# Minibinder mutations against stringent starvation protein B

The target is stringent starvation protein B from Acetobacteraceae.

Target sequence: MAEDDDTPIPESLLPYDEWTEDALRLVVLRALDHASREGMPGEHHFYITFATAHPGVIMPDRLRAQYPDEMTIVLQHQYRDLSVDAEAQRFSVRLSFGGVPATLDIPLDAITAFADPAVRFGLQFAARVPEAPEEAPAAAPEPAPPPPEQGPAEVVSLDAFRRRPPAKD

Starting minibinder: SNNKTALERLAAKNPEFYEEARKEAEKLSTEELAKRSEELFAEFDDIMLKLPPSQWMDLDAPSVPPEAIRLYIKGAYFYKEAERRRQ

The predicted pose of the binder on its target:
Amino acid sequence: MAEDDDTPIPESLLPYDEWTEDALRLVVLRALDHASREGMPGEHHFYITFATAHPGVIMPDRLRAQYPDEMTIVLQHQYRDLSVDAEAQRFSVRLSFGGVPATLDIPLDAITAFADPAVRFGLQFAARVPEAPEEAPAAAPEPAPPPPEQGPAEVVSLDAFRRRPPAKD
Amino acid sequence: SNNKTALERLAAKNPEFYEEARKEAEKLSTEELAKRSEELFAEFDDIMLKLPPSQWMDLDAPSVPPEAIRLYIKGAYFYKEAERRRQ
Repeated sequence: MAEDDDTPIPESLLPYDEWTEDALRLVVLRALDHASREGMPGEHHFYITFATAHPGVIMPDRLRAQYPDEMTIVLQHQYRDLSVDAEAQRFSVRLSFGGVPATLDIPLDAITAFADPAVRFGLQFAARVPEAPEEAPAAAPEPAPPPPEQGPAEVVSLDAFRRRPPAKD
Repeated sequence: SNNKTALERLAAKNPEFYEEARKEAEKLSTEELAKRSEELFAEFDDIMLKLPPSQWMDLDAPSVPPEAIRLYIKGAYFYKEAERRRQ
């Protein structure tokens, strides 16, 4: 067996987790786009859970009050007006709830689960709230006098090692 | 073969549910089959959505109640039979 290793794994400077989730959300987009154009083949149907608090979600207020944190919808052969906007990365669908039609318009970033039970397929995501506006500076900084210049700063030259080959690329 | 549909897998394990669905379908029109299939899947979904999402991917899991399996088999059978009659 491999020996236990106490050395911590360095944190990645590349956001692989975000890139991976972005790619997997595109799988959901493709499934929805296929269904919007071709219908649901065979026994496929989709369970989709999304964060209703996500600010990009457009849904009737009555349903938002009923599902203040998350909601799961089922897409089967009975959905209407399913459409995908690939550039905006969102989908829209009309469903009935308690006999009352409702249109939902949902960004992919709001989706937290996607499943297709007939084929044992499923994905789970962290909900992505759009980055909040940067906090306005609570206090405008008072203009300060420039800091005193201390003696000459040393400049680190980068040209001597700039061409070290990376492991790839 | 590992390409079986969920109806085929579940019917093999639950032949009485499948036979019940087949016999009931003989008594229904195409329009009634389609409507009943929608109702049966809605009941199936009500049961499944009470389970953790990790279990939505495996209808063979022990946590799936037999009533949900019965509903799925009947709903799927009715849907397929309605589609067959429309061809």

All structures and binding changes described here are computer predictions rather than laboratory measurements.

## 1. Phenylalanine 44 to histidine

Phe44, in the binder's third helix, only grazes the target's His45 and Tyr47. Following its mutation to histidine, the complex is predicted to be much more stable, and this mutant becomes the parent sequence.

His44 makes just a light contact with Tyr47. The larger change is at binder Met57, which now reaches target Ala115, Leu123 and Gln124, while binder Trp56 leaves target Thr72. The benefit may be indirect, with a smaller, more polar residue letting the fourth helix settle against the target's strands.

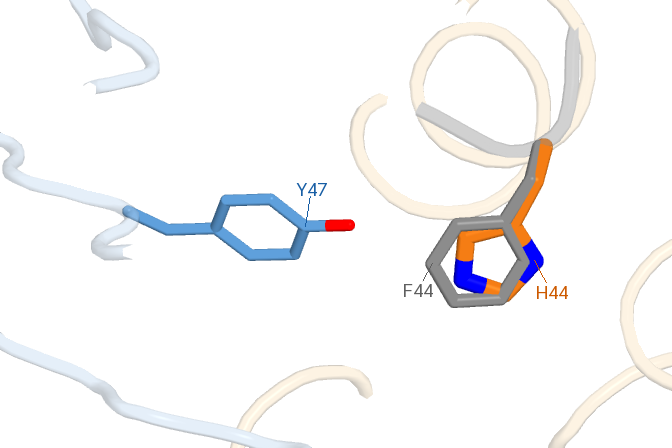
Phenylalanine 44 to histidine near target Tyr47, with the old side chain gray, the new one orange and the target's residues blue. In every panel, a dashed line is a polar contact in that particular model; the description keeps to bonds found in a majority of the models.

## 2. Aspartate 45 to alanine

Binder Asp45, also in the third helix, hydrogen-bonds to target Tyr47 and rests against both it and Val74. Under the mutation to alanine, predicted affinity moves sharply downward, so the parent sequence stays.

Ala45 retains only Val74, and the binder shifts, rearranging the contacts of its Trp56 and Met57. A methyl group cannot hydrogen-bond to the tyrosine, which probably removes an anchor.

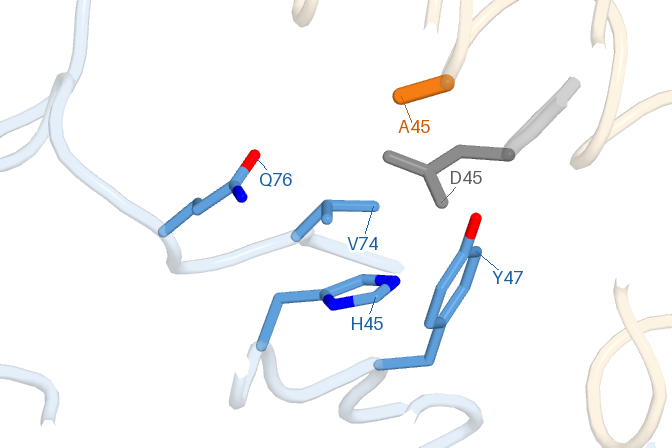
Aspartate 45 to alanine, with target His45, Tyr47, Val74 and Gln76.

## 3. Leucine 49 to phenylalanine

One helical turn along, binder Leu49 lies against target Tyr47, Thr72 and Pro147. The binder with phenylalanine here is predicted to underperform the parent sequence by a wide margin and is set aside.

The mutant has no reliable docked position, so its contacts cannot be read. A rigid aromatic ring may be too bulky for the space leucine fills.

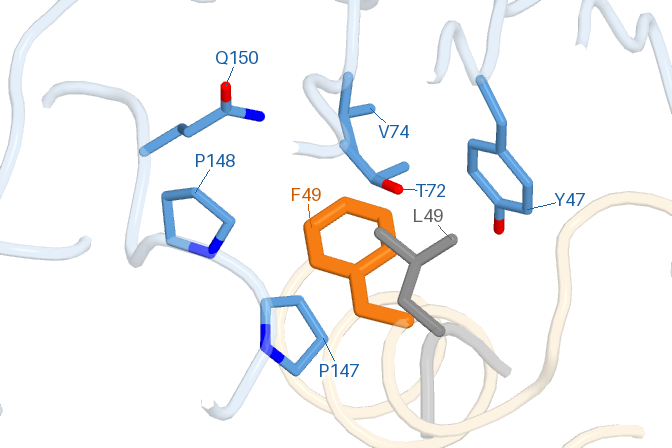
Leucine 49 to phenylalanine, overlaid on the parent's pose, with target residues including Tyr47, Thr72, Val74 and Pro147.

## 4. Methionine 57 to lysine

Met57, in the binder's fourth helix, spreads across target Ala115, Gly122, Leu123 and Gln124. Its mutation to lysine is judged destabilizing for binding in the prediction, and methionine stays.

Of those partners, Lys57 keeps only Gly122. The binder shifts and its Trp56 loses target Ala115. Lysine is long and flexible like methionine, but its charged tip likely suits this largely nonpolar patch poorly.

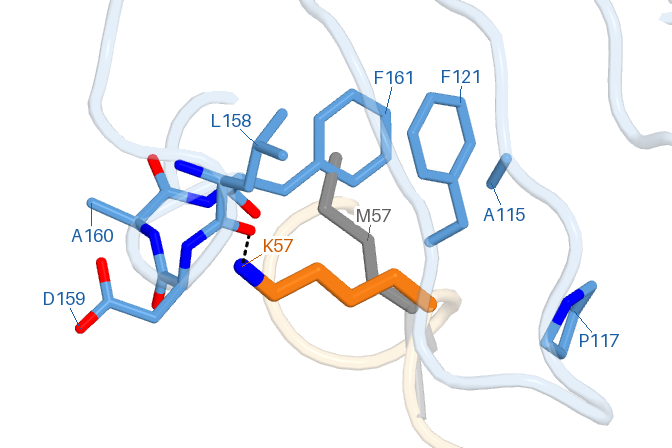
Methionine 57 to lysine, with target residues including Ala115, Pro117 and Phe121.

## 5. Leucine 49 to alanine

This mutation shortens the binder side chain that meets target Tyr47, Thr72 and Pro147. Following the change, the modelled complex is far less stable, and the parent sequence keeps leucine.

Again, no dependable binding arrangement emerges. Alanine probably leaves a gap beside Tyr47. Since both a larger and a smaller residue fare badly, the site appears to need a hydrophobic group of about leucine's size.

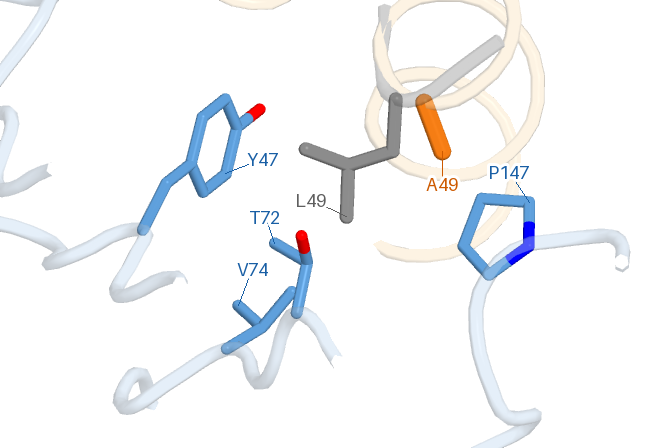
Leucine 49 to alanine, overlaid on the parent's pose, with target Tyr47, Thr72, Val74 and Pro147.

## 6. Leucine 7 to phenylalanine

Leu7, in the binder's first helix, hydrogen-bonds through its backbone to target Glu43. Under the mutation to phenylalanine, computed affinity drops steeply, and the mutant is not kept.

The prediction cannot place this binder with confidence. Phenylalanine offers the same backbone group, so the known contact does not explain the loss. The leucine side chain may instead help position the first helix within the binder.

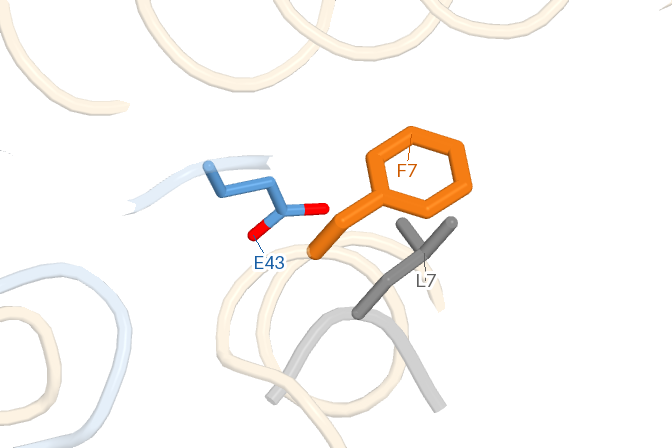
Leucine 7 to phenylalanine, with target Glu43.

## 7. Aspartate 60 to arginine

Asp60, in the loop after the binder's fourth helix, sits against target Arg120 and forms a salt bridge with it. The binder with arginine here is expected to bind far more weakly than the parent sequence, which is retained.

No trustworthy pose is found. Reversing the charge would replace the salt bridge with repulsion between arginines, a likely cause of the decline.

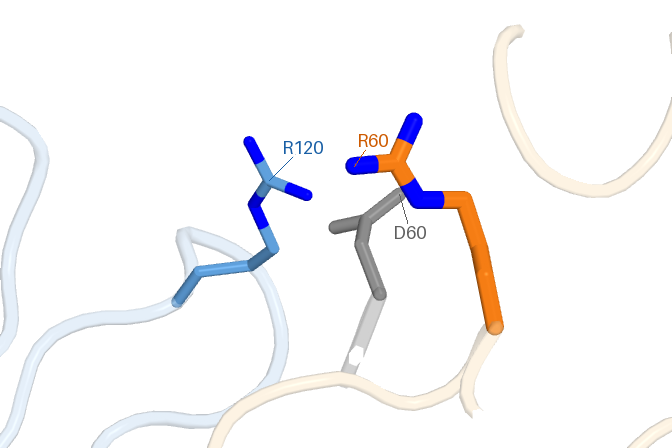
Aspartate 60 to arginine, with target Arg120.

## 8. Phenylalanine 41 to tyrosine

Phe41, in the binder's third helix, brushes the target loop residues Gln76 and His77. For the mutation to tyrosine, the predicted verdict is stabilizing for binding, and the parent sequence now carries Tyr41 alongside His44.

Tyr41 makes fuller contact with both loop residues. Its hydroxyl extends the ring and plausibly suits these polar neighbours, although no new hydrogen bond is seen.

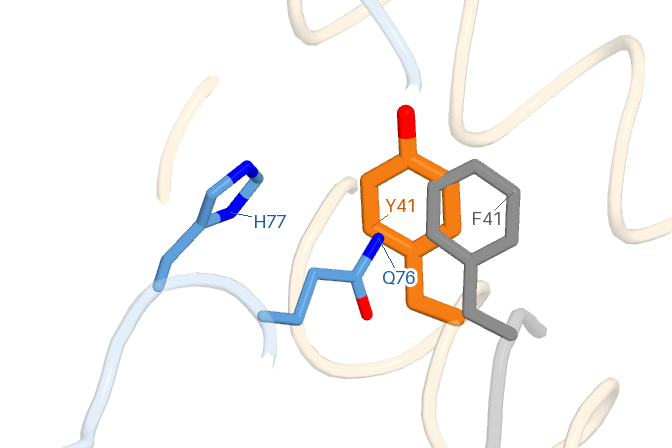
Phenylalanine 41 to tyrosine, with target Gln76 and His77.

## 9. Leucine 7 to phenylalanine, with Tyr41 present

The same first-helix mutation is now made in the updated parent sequence, where binder Leu7 still hydrogen-bonds to target Glu43 through its backbone. Following the mutation, the complex is predicted to be much less stable, so leucine stays.

This time the contacts can be read. Phe7 keeps the backbone bond, and binder Glu38 gains a hydrogen bond to target Gln78. However, binder Leu59 loses its backbone bond to target Pro117, while binder Asp60 and Tyr72 fit less closely against target Arg120 and Glu43, respectively. This suggests that the ring disturbs other parts of the binding face.

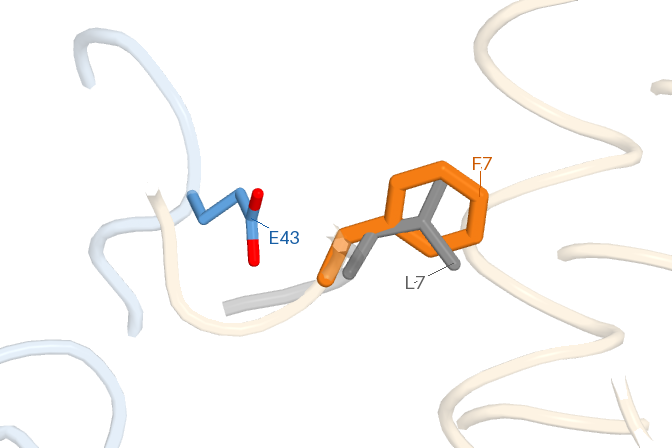
Leucine 7 to phenylalanine in the Tyr41 binder, with target Glu43.

## 10. Aspartate 45 to histidine

In the current parent sequence, Asp45 touches target Tyr47 and hydrogen-bonds to it. Under the mutation to histidine, the modelled affinity of this binder moves upward, and the mutation is carried forward.

The binder's His45 preserves the bond to Tyr47 and adds one to target Gln76. Its ring also lies against Tyr47, Val74 and the target's own His45. Histidine seems to combine the polar anchoring that alanine lacks with more contact surface than aspartate offers.

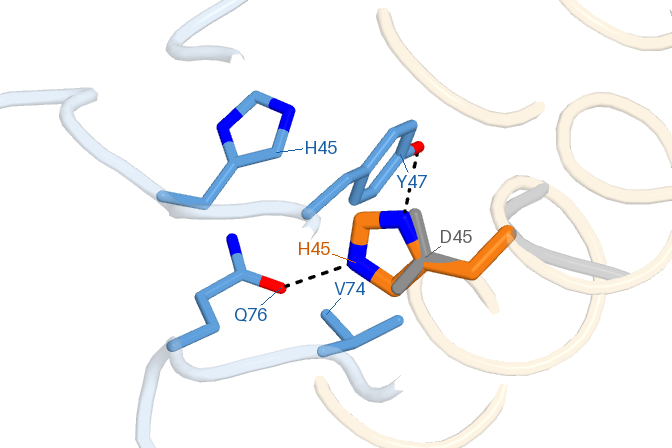
Aspartate 45 to histidine, with target His45, Tyr47, Val74 and Gln76.

## 11. Aspartate 58 to glutamate

Binder Asp58 shares a loop with Asp60 and likewise leans on target Arg120 in a salt bridge. The binder with glutamate here roughly matches the parent sequence in predicted binding, and aspartate is retained.

Glu58 preserves both the contact and the salt bridge. Nearby, binder Met57 trades target Gln124 for Arg120, and binder Asp60 sits less snugly against that arginine. The flexible arginine can apparently accommodate either length of acidic side chain.

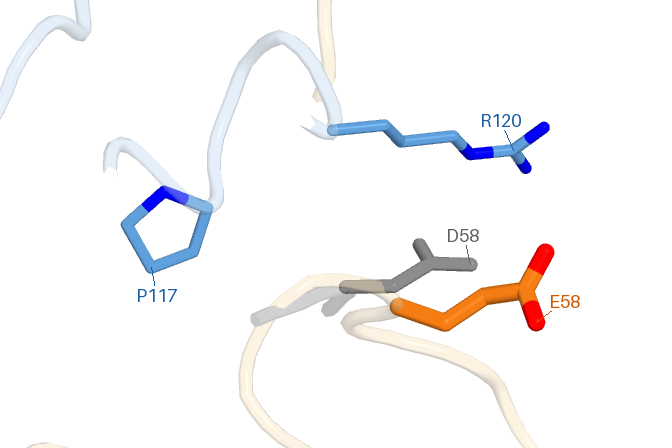
Aspartate 58 to glutamate, with target Pro117 and Arg120.

## 12. Leucine 7 to arginine

Binder Leu7 engages the acidic target residue Glu43 through its backbone alone. Its mutation to arginine is predicted to be strongly destabilizing for binding and is discarded.

Arg7 keeps the backbone bond and even adds a salt bridge to Glu43. Yet binder Ala6 and Arg9 both lose target Ala118, and binder Met57 loses target Gln124. As with phenylalanine, replacing leucine may unsettle the first helix, at a cost the new charge pair does not repay.

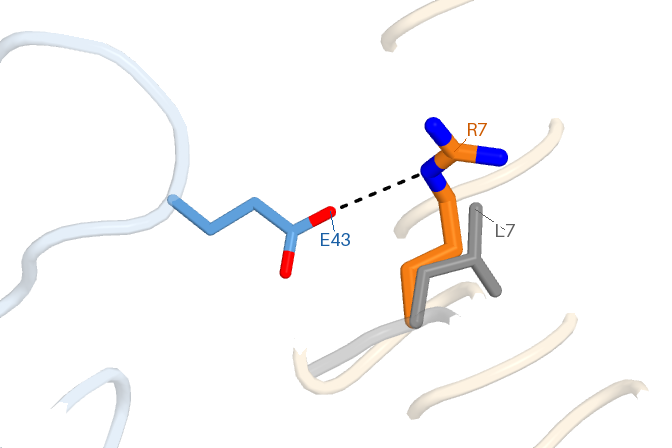
Leucine 7 to arginine, with target Glu43.

## 13. Leucine 59 to lysine

Binder Leu59, between the loop's aspartates, nestles against target Pro117 and Ala118 and forms a backbone-to-backbone hydrogen bond with Pro117. Following its mutation to lysine, the computed complex is far less stable, and the parent sequence is unchanged.

Lys59 gives up these contacts and hydrogen-bonds to the target's His45 instead. The binder shifts, also losing its first-helix contacts with target Ala118 and the bond from its Glu38 to target His77. Leucine's nonpolar fit probably holds the two loops together in a way a charged side chain cannot.

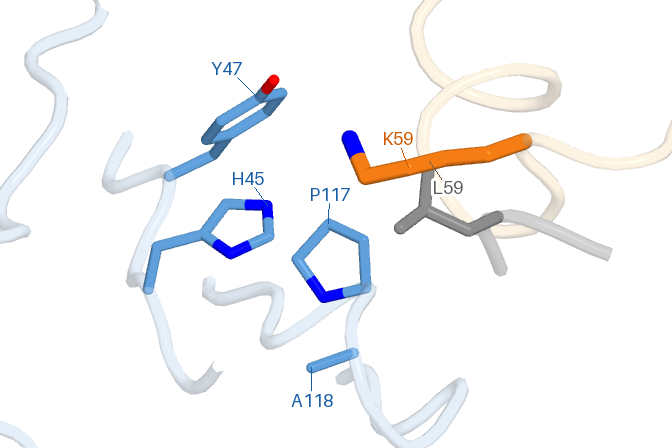
Leucine 59 to lysine, with target His45, Tyr47, Pro117 and Ala118.

## 14. Glutamate 38 to isoleucine

Glu38, in the binder's third helix, hydrogen-bonds to target His77 and lies alongside it and Gln78. Under the mutation to isoleucine, expected affinity moves markedly downward, so glutamate stays.

Ile38 has no consistent partner on the target, and binder Ala6 and Arg9 again lose target Ala118. A shorter, branched hydrocarbon likely lacks the reach and polarity needed for the His77 loop.

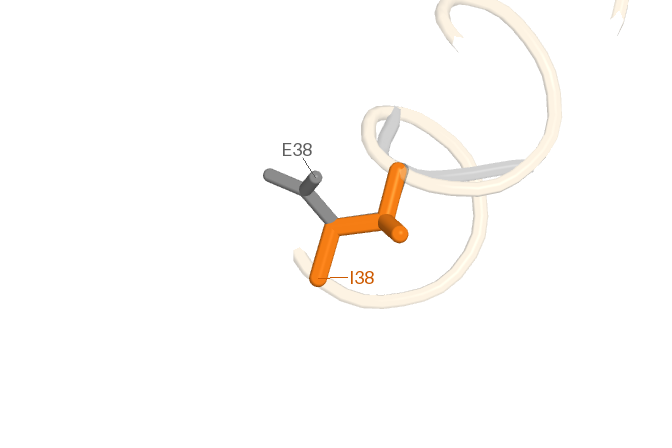
Glutamate 38 to isoleucine, with no target residue close enough to be drawn.

## 15. Tyrosine 72 to isoleucine

Tyr72, in the binder's fifth helix, rests against target Glu43 and hydrogen-bonds to it. The binder with isoleucine here underperforms the parent sequence in the prediction and is not adopted.

It docks differently, with Ile72 only skimming target Gln76. Isoleucine has neither the length of tyrosine nor its hydroxyl, and losing the link to Glu43 plausibly lets the binder reorient.

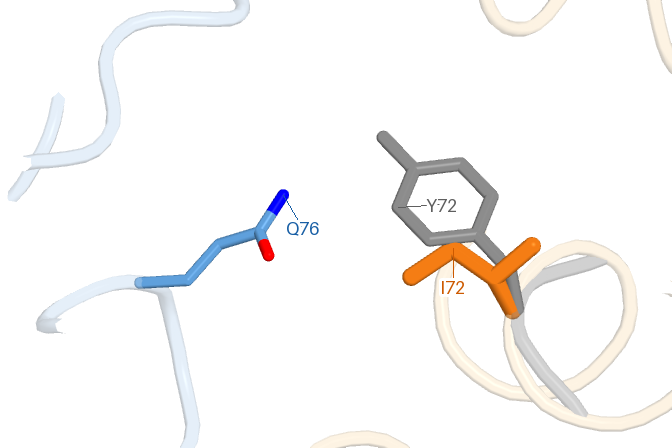
Tyrosine 72 to isoleucine, with target Gln76.

## 16. Histidine 45 to valine

The binder's His45 hydrogen-bonds to target Tyr47 and Gln76 and contacts Val74 and the target's His45. For the mutation to valine, the computed verdict is heavily destabilizing for binding, and histidine remains.

Val45 touches only Val74, just as alanine does. The binder shifts, losing its hold on target Ala118 and its hydrogen bond to target His77. The better residues here, aspartate and histidine, both hydrogen-bond to Tyr47, which suggests that small nonpolar groups cannot replace that interaction.

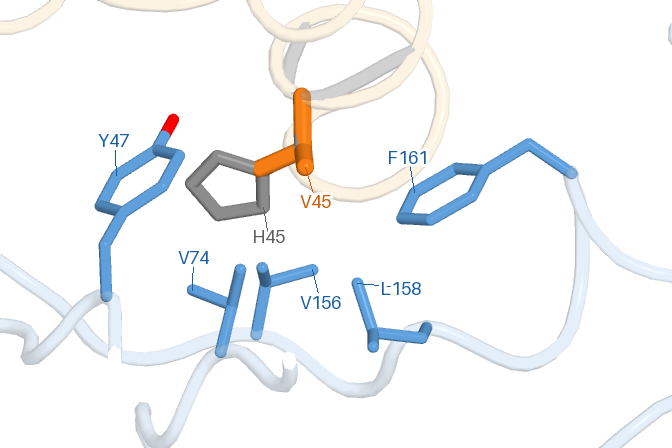
Histidine 45 to valine, with target residues including Tyr47 and Val74.

## 17. Tyrosine 72 to aspartate

This mutation puts an acid in place of the binder ring that touches and hydrogen-bonds to target Glu43. Following the change, the complex is predicted to be much less stable, and tyrosine is kept.

The mutant finds no convincing position on the target. Like isoleucine, aspartate lacks the ring and hydroxyl. It also brings negative charge toward Glu43, which may explain its larger penalty.

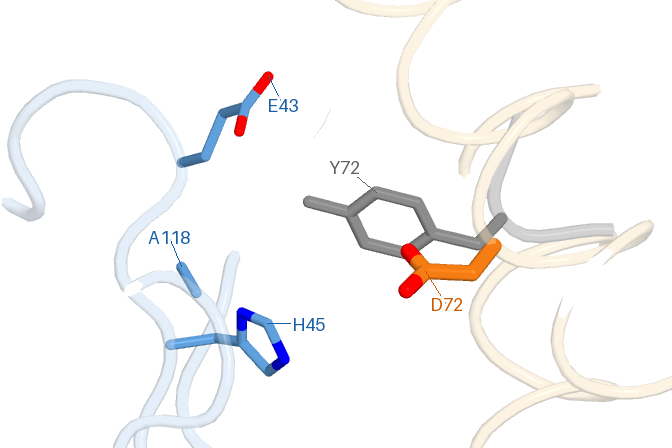
Tyrosine 72 to aspartate, with target Glu43, His45 and Ala118.

## The resulting design

The best design carries phenylalanine 44 to histidine, phenylalanine 41 to tyrosine and aspartate 45 to histidine. It is predicted to bind far better than the starting minibinder, with a confidently modelled interface.

Final sequence: SNNKTALERLAAKNPEFYEEARKEAEKLSTEELAKRSEELYAEHHDIMLKLPPSQWMDLDAPSVPPEAIRLYIKGAYFYKEAERRRQ

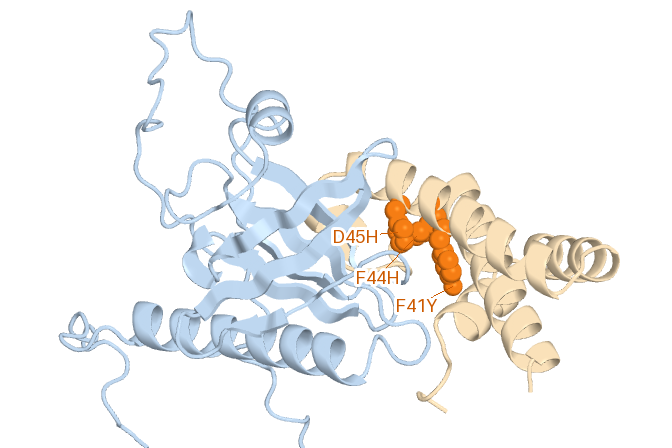
The whole final complex, with the target pale blue, the binder pale orange and the side chains that differ from the start as orange spheres.

## What this target wants from a binder

Around target Tyr47, the predictions favor a hydrogen-bonding ring at binder position 45 and a medium-sized hydrophobic residue at 49, here histidine and leucine. Histidine is also preferred to phenylalanine at 44, apparently indirectly. The target's polar loop from Gln76 to Gln78 is best served by binder Tyr41 and Glu38, and target Glu43 by the ring and hydroxyl of binder Tyr72.

Across the target's Ala115 to Gln124 stretch, the predictions favor nonpolar side chains at binder positions 57 and 59, with acids at 58 and 60 facing target Arg120. Aspartate and glutamate serve about equally at 58. Binder position 7 favors leucine, even though its contact with the target is through the backbone.

The predictions argue against positive charge at binder positions 57, 59 and 60, small nonpolar residues at 45, and either shrinking or enlarging Leu49. They also disfavor isoleucine at 38 or 72, an acid at 72, and phenylalanine or arginine at 7. A new salt bridge or hydrogen bond is no assurance of better predicted binding when contacts elsewhere are lost.